# Fitting a minibinder to a lipocalin-like protein

Our target is a lipocalin-like domain-containing protein from Alphaproteobacteria. The site is made mostly of loops, where acidic side chains surround a few hydrophobic ones.

Here is the target: MSVLGKWRIVELPGYEDDYADMVEPAYILFEKGRGEFAFGCVTGAFAGGAGHGSDRAAIAFDWNGNDELDPVCGFGSAELQADGSLRGEIRVHRGDEIRFIARRWPTFSTPC

And here is our starting minibinder, 74 residues long: MKKIYNFWISIKRKGNEVTFKNFYAEFDENGKLKILKISIITVTLSDEEYEEFKKSKEERIKNYYELMKKIKKQ

Folding the sequences together gives this model.
């Protein structure tokens, strides 16, 4: 299993339930050689990242982005869990450490 | 008492153009939602207008939380 792909952020522990999706449905994306995320008013992007563990089950990265229109930067990490979820953190330089819990981005399902 | 929400959250900036998400909502005196309009708007801001916008961040986020709570009560 790999961290590559798009992940739906379903929880930011310690934050109001509605915060994550304030601007857009919260997510983090890992691609070969790049990544990006958005939750609440925060967006970030990174080039590459240092993979860890078998089959890149964990990753760490330095990112640049914005909190609304304020330029921000920081460190992030994520690790695959045994249940298939992703857990990680986004640390904002001179700011908060924001933990997140994510699941693979939902695929199209049959009509309800 | 009627309640009106009208606030903006910035999404992105490219040069002097800023894209916002605008939340507009009206509730009647009984707390029933009458109007909800969420729009994407791109405007040109000066550096002075940008700095003034930044000062209201905590208030705008508070308005967002209040609006979401009122919507959930419908």

Picture two stretches of the target. One carries Glu16, Asp18, Tyr19, Met22 and Val23, and the other Asp67, Glu68, Leu69 and Asp70. The binder meets them with its first two strands and a helix.

Each trial mutates the best binder so far, which we'll call the parent sequence. Every structure, and every verdict on whether binding rises, falls or holds, is computed rather than measured.

## The strands and helix around the target's Leu69

We begin with Ser10Glu/Arg13His, in the first strand. With the starting design as the baseline, the pair sharply lowers predicted affinity. The binder's Ser10 normally makes a backbone hydrogen bond to target Glu68 and rests against target Leu69, which binder Arg13 just grazes. The variant has no reliable bound model, but added negative charge plausibly suits this acidic site poorly.

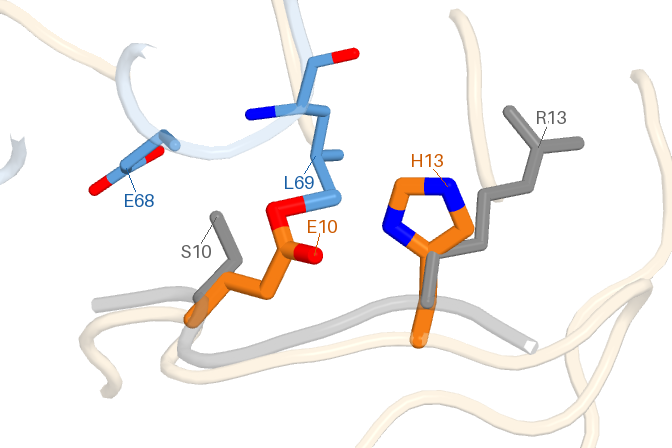
Ser10Glu/Arg13His beside target Glu68 and Leu69, with old side chains in gray, new ones in orange and target residues in blue. Here and below, any dashes link polar atoms that lie close in one sampled model; the text goes by what most predictions agree on, which may be fewer bonds.

Once Ser10Leu/Asn63Lys is introduced, the modelled interaction weakens greatly, again without a dependable placement. The binder's Asn63, on the helix, has no lasting target contact, so we might suspect crowding at position 10, though this trial cannot separate the two.

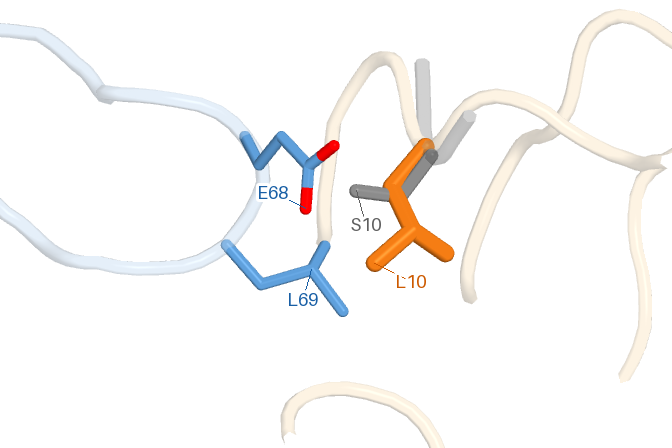
Ser10Leu beside target Glu68 and Leu69.

So here's the deal with Phe23Ile/Tyr50Phe: it is predicted to bind worse. The binder's Phe23, in the second strand, only brushes target Met22, while Tyr50, on its helix, lies against target Leu69 and hydrogen-bonds to that residue's backbone. Phenylalanine lacks the hydroxyl for this bond, a possible explanation that we have no trustworthy model to check.

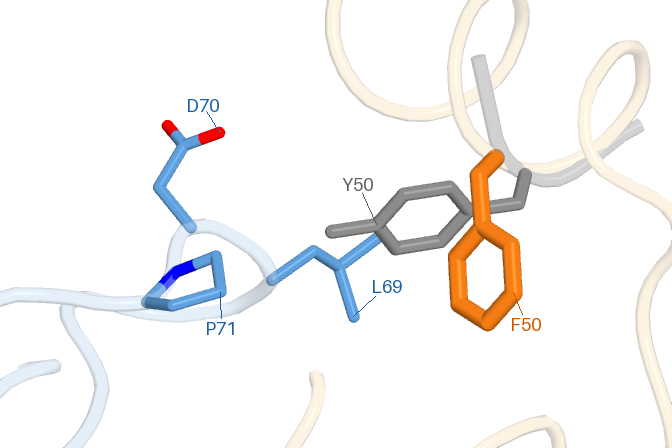
Tyr50Phe with target Leu69, Asp70 and Pro71.

Introduced into the parent sequence, Arg13Glu produces a large predicted loss in binding. The arginine makes only glancing contact with target Leu69, and the variant cannot be placed with confidence, so contacts explain little. Charge acts at a distance, though, and the acidic site may repel a glutamate.

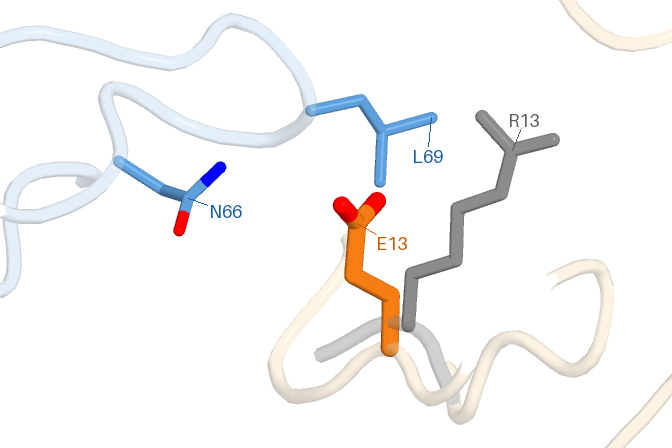
Arg13Glu near target Asn66 and Leu69.

Against the same baseline, Lys54Leu/Ile71Leu steeply lowers computed affinity, leaving no convincing bound arrangement. On the binder's helix, Ile71 has no steady partner, but Lys54 forms a salt bridge with target Asp70. Leucine cannot make that bridge, which is the likelier cause.

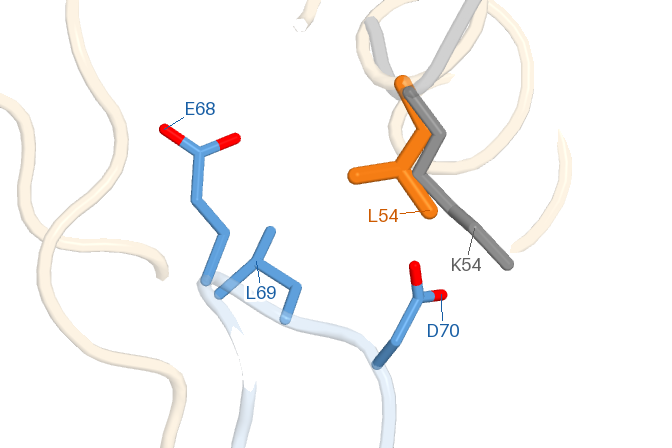
Lys54Leu, overlaid on the parent's pose, with target Glu68, Leu69 and Asp70.

Once Ser10Ala is introduced, the predicted interaction strengthens greatly. Alanine keeps the backbone hydrogen bond to target Glu68 and the contact with target Leu69, and both it and binder Ile9 now nestle against that glutamate. A small side chain without a hydroxyl to desolvate seems to fit better. This becomes the parent sequence.

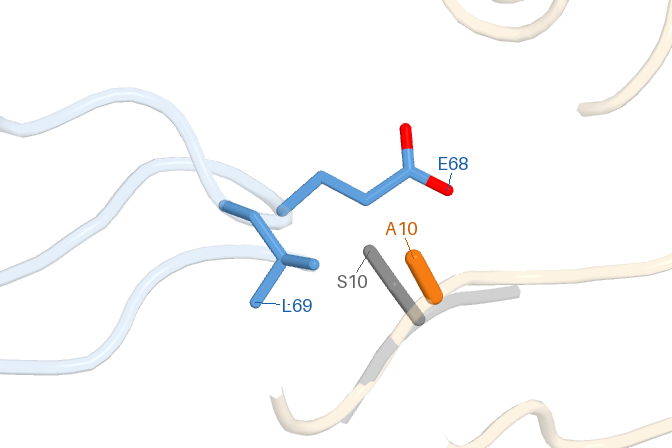
Ser10Ala beside target Glu68 and Leu69.

## The helix and the margins of the interface

Here's the story with Lys54Arg/Tyr65Leu, both on the helix: it is expected to bind better. Arginine preserves the packing and salt bridge with target Asp70. Leucine keeps tyrosine's contacts with target Glu16 and Tyr19 and adds Asp18. Nearby, binder Ile61 reaches target Tyr19, and binder Lys69 gains a salt bridge to target Glu16. Perhaps the smaller leucine lets the helix settle, but neither mutation is isolated. We carry both forward.

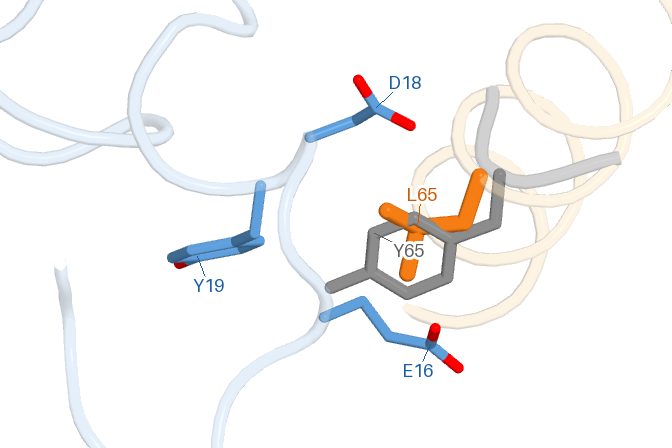
Tyr65Leu with target Glu16, Asp18 and Tyr19.

Added to that parent sequence, Trp8Tyr/Lys12Ser/Leu45Phe/Glu58Asp produces a predicted gain in binding. The binder's strand positions 8 and 12 still only skim the target, and loop position 45 and helix position 58 still make no steady contact. The effect looks indirect: binder Tyr50 gains a hydrogen bond to target Asp70, while binder Val18 and Lys21 regain packing against target Leu69 and Val23, respectively. All four mutations stay, with the credit undivided.

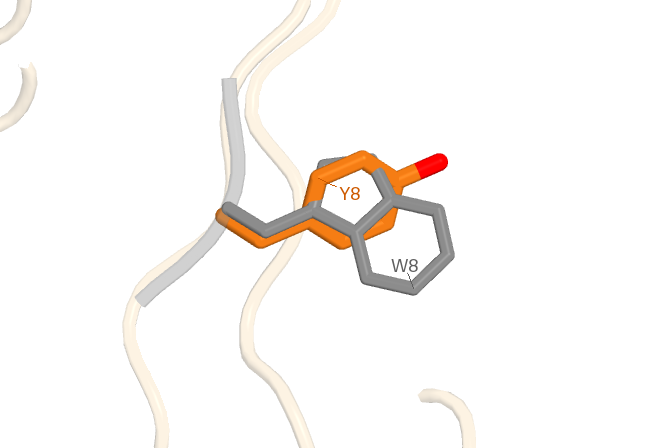
Trp8Tyr, with no target residue near enough to be drawn.

## Around the target's Met22, Val23 and Glu68

With this new baseline, Ile9Lys/Arg13Val sharply lowers predicted affinity. Binder Ile9 sits against target Met22 and Glu68; lysine trades the glutamate for Val23 and hydrogen-bonds to the Met22 backbone. Meanwhile, binder Lys21 loses its own bond there and its packing against target Val23, so the lysines may compete. Valine at 13 still touches target Leu69 but removes a positive charge, another possible cost.

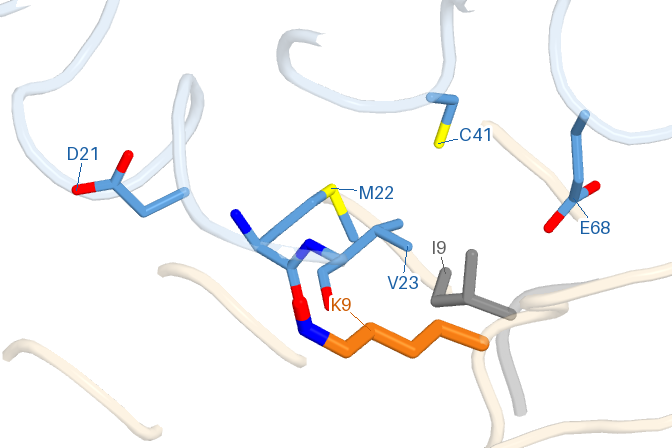
Ile9Lys among target Asp21, Met22, Val23, Cys41 and Glu68.

Once Ile9Phe/Lys72Arg is introduced, the modelled interaction persists at about the same strength. Phenylalanine keeps target Met22 and exchanges Glu68 for Val23 and Cys41, while binder Ile11 loses its hold on Val23. Arginine preserves the salt bridge to target Asp18. Gains and losses may cancel, and the parent sequence stands.

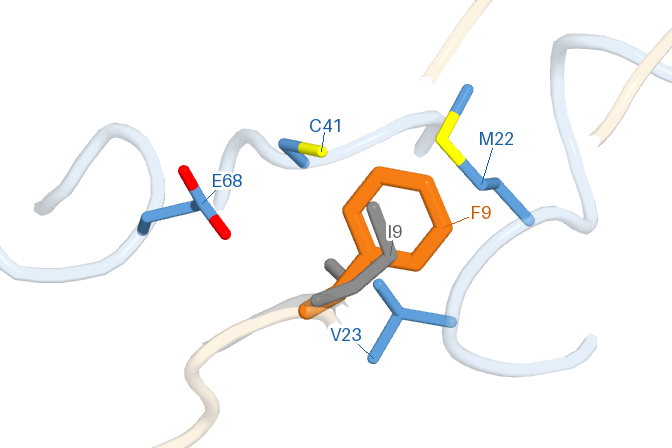
Ile9Phe among target Met22, Val23, Cys41 and Glu68.

So what about Phe53Asn, on the helix? It is predicted to bind worse. Where phenylalanine scarcely reaches target Glu68, asparagine hydrogen-bonds to it and contacts Leu69. But the binder's Ile9 and Arg13 lose packing, and its Lys21 loses the bond to target Met22. A new hydrogen bond can apparently come at too high a price elsewhere.

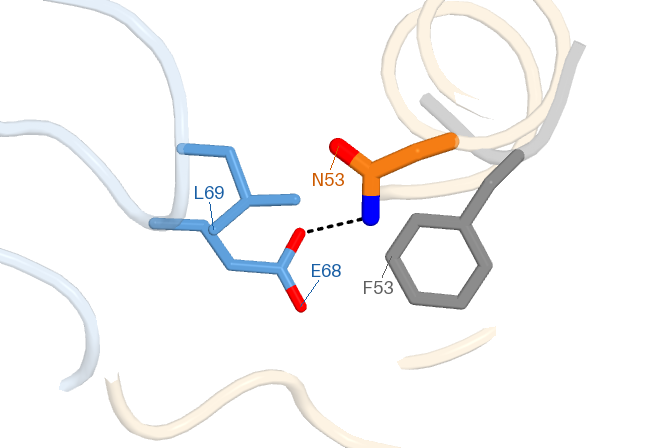
Phe53Asn beside target Glu68 and Leu69.

Placed in the parent sequence, Lys21Met produces a loss in computed binding. From the second strand, lysine hydrogen-bonds to the backbone of target Met22 and Val23 and leans against Val23. Methionine keeps only the packing, which suggests that the charged tip matters.

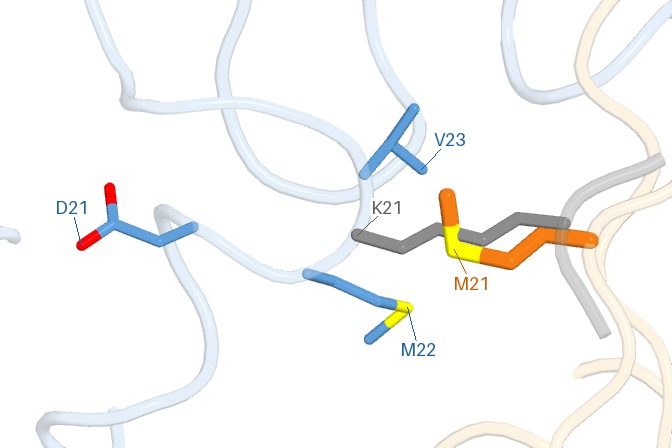
Lys21Met with target Asp21, Met22 and Val23.

Relative to the parent sequence, Ala10Lys/Lys21Leu greatly lowers expected affinity. The binder docks differently, its Lys10 making salt bridges to target Asp67 and Asp70 along with new backbone hydrogen bonds. Its Leu21, however, loses all steady contact with the target. Gains on one stretch seem not to repay that loss on the other.

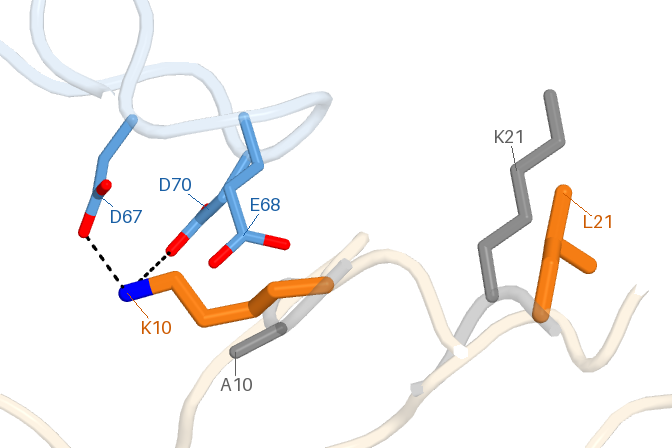
Ala10Lys/Lys21Leu, with the earlier binder overlaid on the variant's pose, beside target Asp67, Glu68 and Asp70.

Once Ala10Leu is introduced alone, the predicted interaction weakens. Leucine still touches target Glu68 and Leu69, but the backbone hydrogen bond disappears, and the binder's Ile9, Arg13 and Val18 lose their packing on that stretch. The extra bulk probably pushes the strand away.

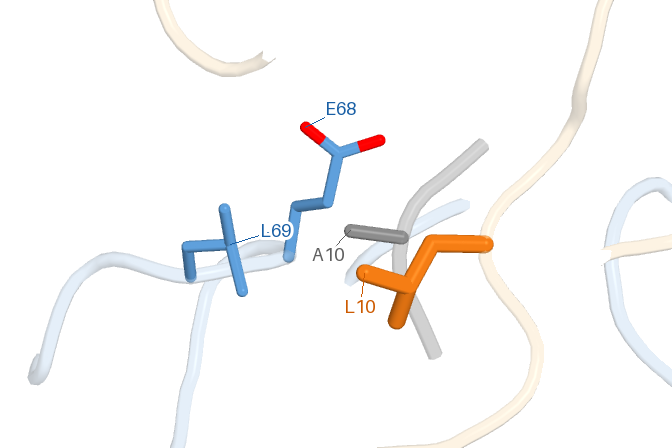
Ala10Leu beside target Glu68 and Leu69.

## The helix face and its neighbouring strands

Here's the deal with Ile9Val/Ile40Thr/Arg60Asn/Lys70Ile: it is predicted to bind much worse. Valine keeps isoleucine's contacts and adds target Val23, while binder positions 40 and 70 have no steady partner before or after. Asparagine at 60, though, gives up the helix's salt bridge to target Glu68, making it our leading suspect among the four.

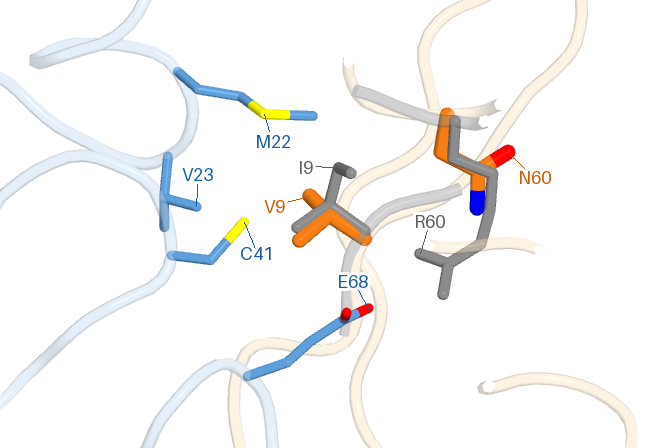
Ile9Val/Arg60Asn with target Met22, Val23, Cys41 and Glu68.

Introduced together, Ala10Pro/Arg54Lys/Asn63Lys/Met68Asn produce a large loss in modelled binding. Binder position 54 still bridges to target Asp70, position 68 still touches target Asp18, and position 63 stays unengaged. Proline, which has no backbone amide hydrogen, loses the bond to target Glu68. That may be the main damage, although the other mutations could contribute.

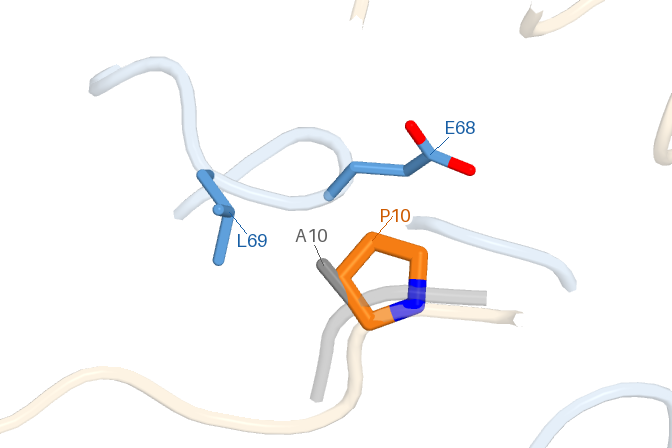
Ala10Pro beside target Glu68 and Leu69.

With the parent sequence as the baseline, Leu65Lys/Met68Lys steeply lowers predicted affinity. Binder Lys65 gains a salt bridge to target Glu16 but abandons leucine's packing against Asp18 and Tyr19, while binder Lys68 still touches target Asp18. Even facing acidic residues, this part of the helix seems to prefer hydrophobic side chains.

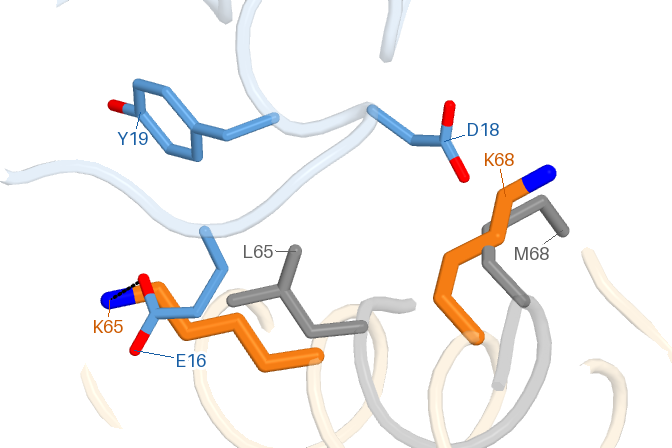
Leu65Lys/Met68Lys with target Glu16, Asp18 and Tyr19.

Once Ala10Ile/Arg60Ala is introduced, the computed interaction weakens severely. Isoleucine retains alanine's contacts, backbone bond included, but position 60 loses its salt bridge to target Glu68. Binder Tyr50 also loses its hydrogen bonds to target Leu69 and Asp70. The missing arginine, the added bulk or both could be responsible.

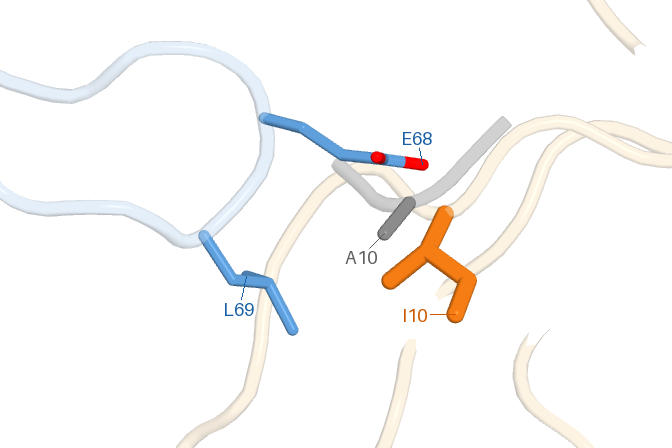
Ala10Ile beside target Glu68 and Leu69.

And the Arg13Val/Lys21Tyr/Ile61Val/Tyr64Met variant? It is expected to bind far worse. On the binder's strands, Val13 hardly reaches target Leu69, and Tyr21 lacks lysine's hydrogen bonds. On its helix, Val61 and Met64 both keep target Met22, but the first loses target Tyr19 and the second loses its packing and hydrogen bond with target Asp18. Each mutation gives something up, so we cannot single one out.

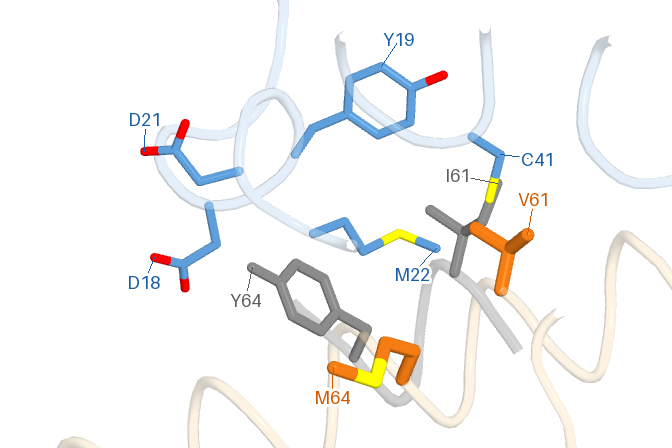
Tyr64Met/Ile61Val with target Asp18, Tyr19, Asp21, Met22 and Cys41.

## The whole interface

The best design overall carries Trp8Tyr/Ser10Ala/Lys12Ser/Leu45Phe/Lys54Arg/Glu58Asp/Tyr65Leu. It is predicted to bind far better than the start, with a confidently modelled interface.

Here is its sequence: MKKIYNFYIAISRKGNEVTFKNFYAEFDENGKLKILKISIITVTFSDEEYEEFRKSKDERIKNYLELMKKIKKQ

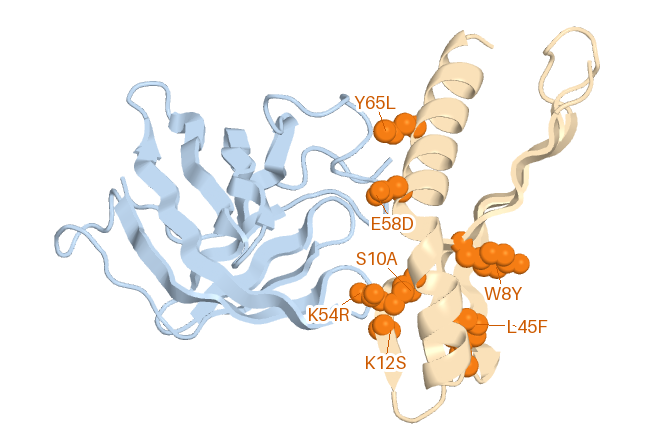
The final complex, with the target pale blue, the binder pale orange and side chains that differ from the start as orange spheres.

So what does this target want? On the binder's strands, the predictions favor a small alanine at 10, with the backbone hydrogen-bonded to target Glu68, and lysine at 21 to reach the backbone of target Met22 and Val23. They also favor keeping arginine at 13, and a hydrophobic residue at 9, where isoleucine and phenylalanine both appear acceptable.

On the helix, the favored design pairs Arg54, Lys57, Arg60, Lys69 and Lys72 with the target's Asp70, Asp67, Glu68, Glu16 and Asp18, respectively. Binder tyrosines at 50 and 64 combine packing with hydrogen bonds to the target's backbone, and the binder's Ile61, Leu65 and Met68 supply nonpolar surface. Much of this helix evidence comes from contacts and combined mutations, so hold it more loosely.

The predictions argue against bulk or proline at binder position 10, negative charge at 13, and stripping the charged tip from 21 or, probably, 54 and 60. They also discourage adding lysines simply because the site is acidic: a new salt bridge may not repay the packing and hydrogen bonds it displaces.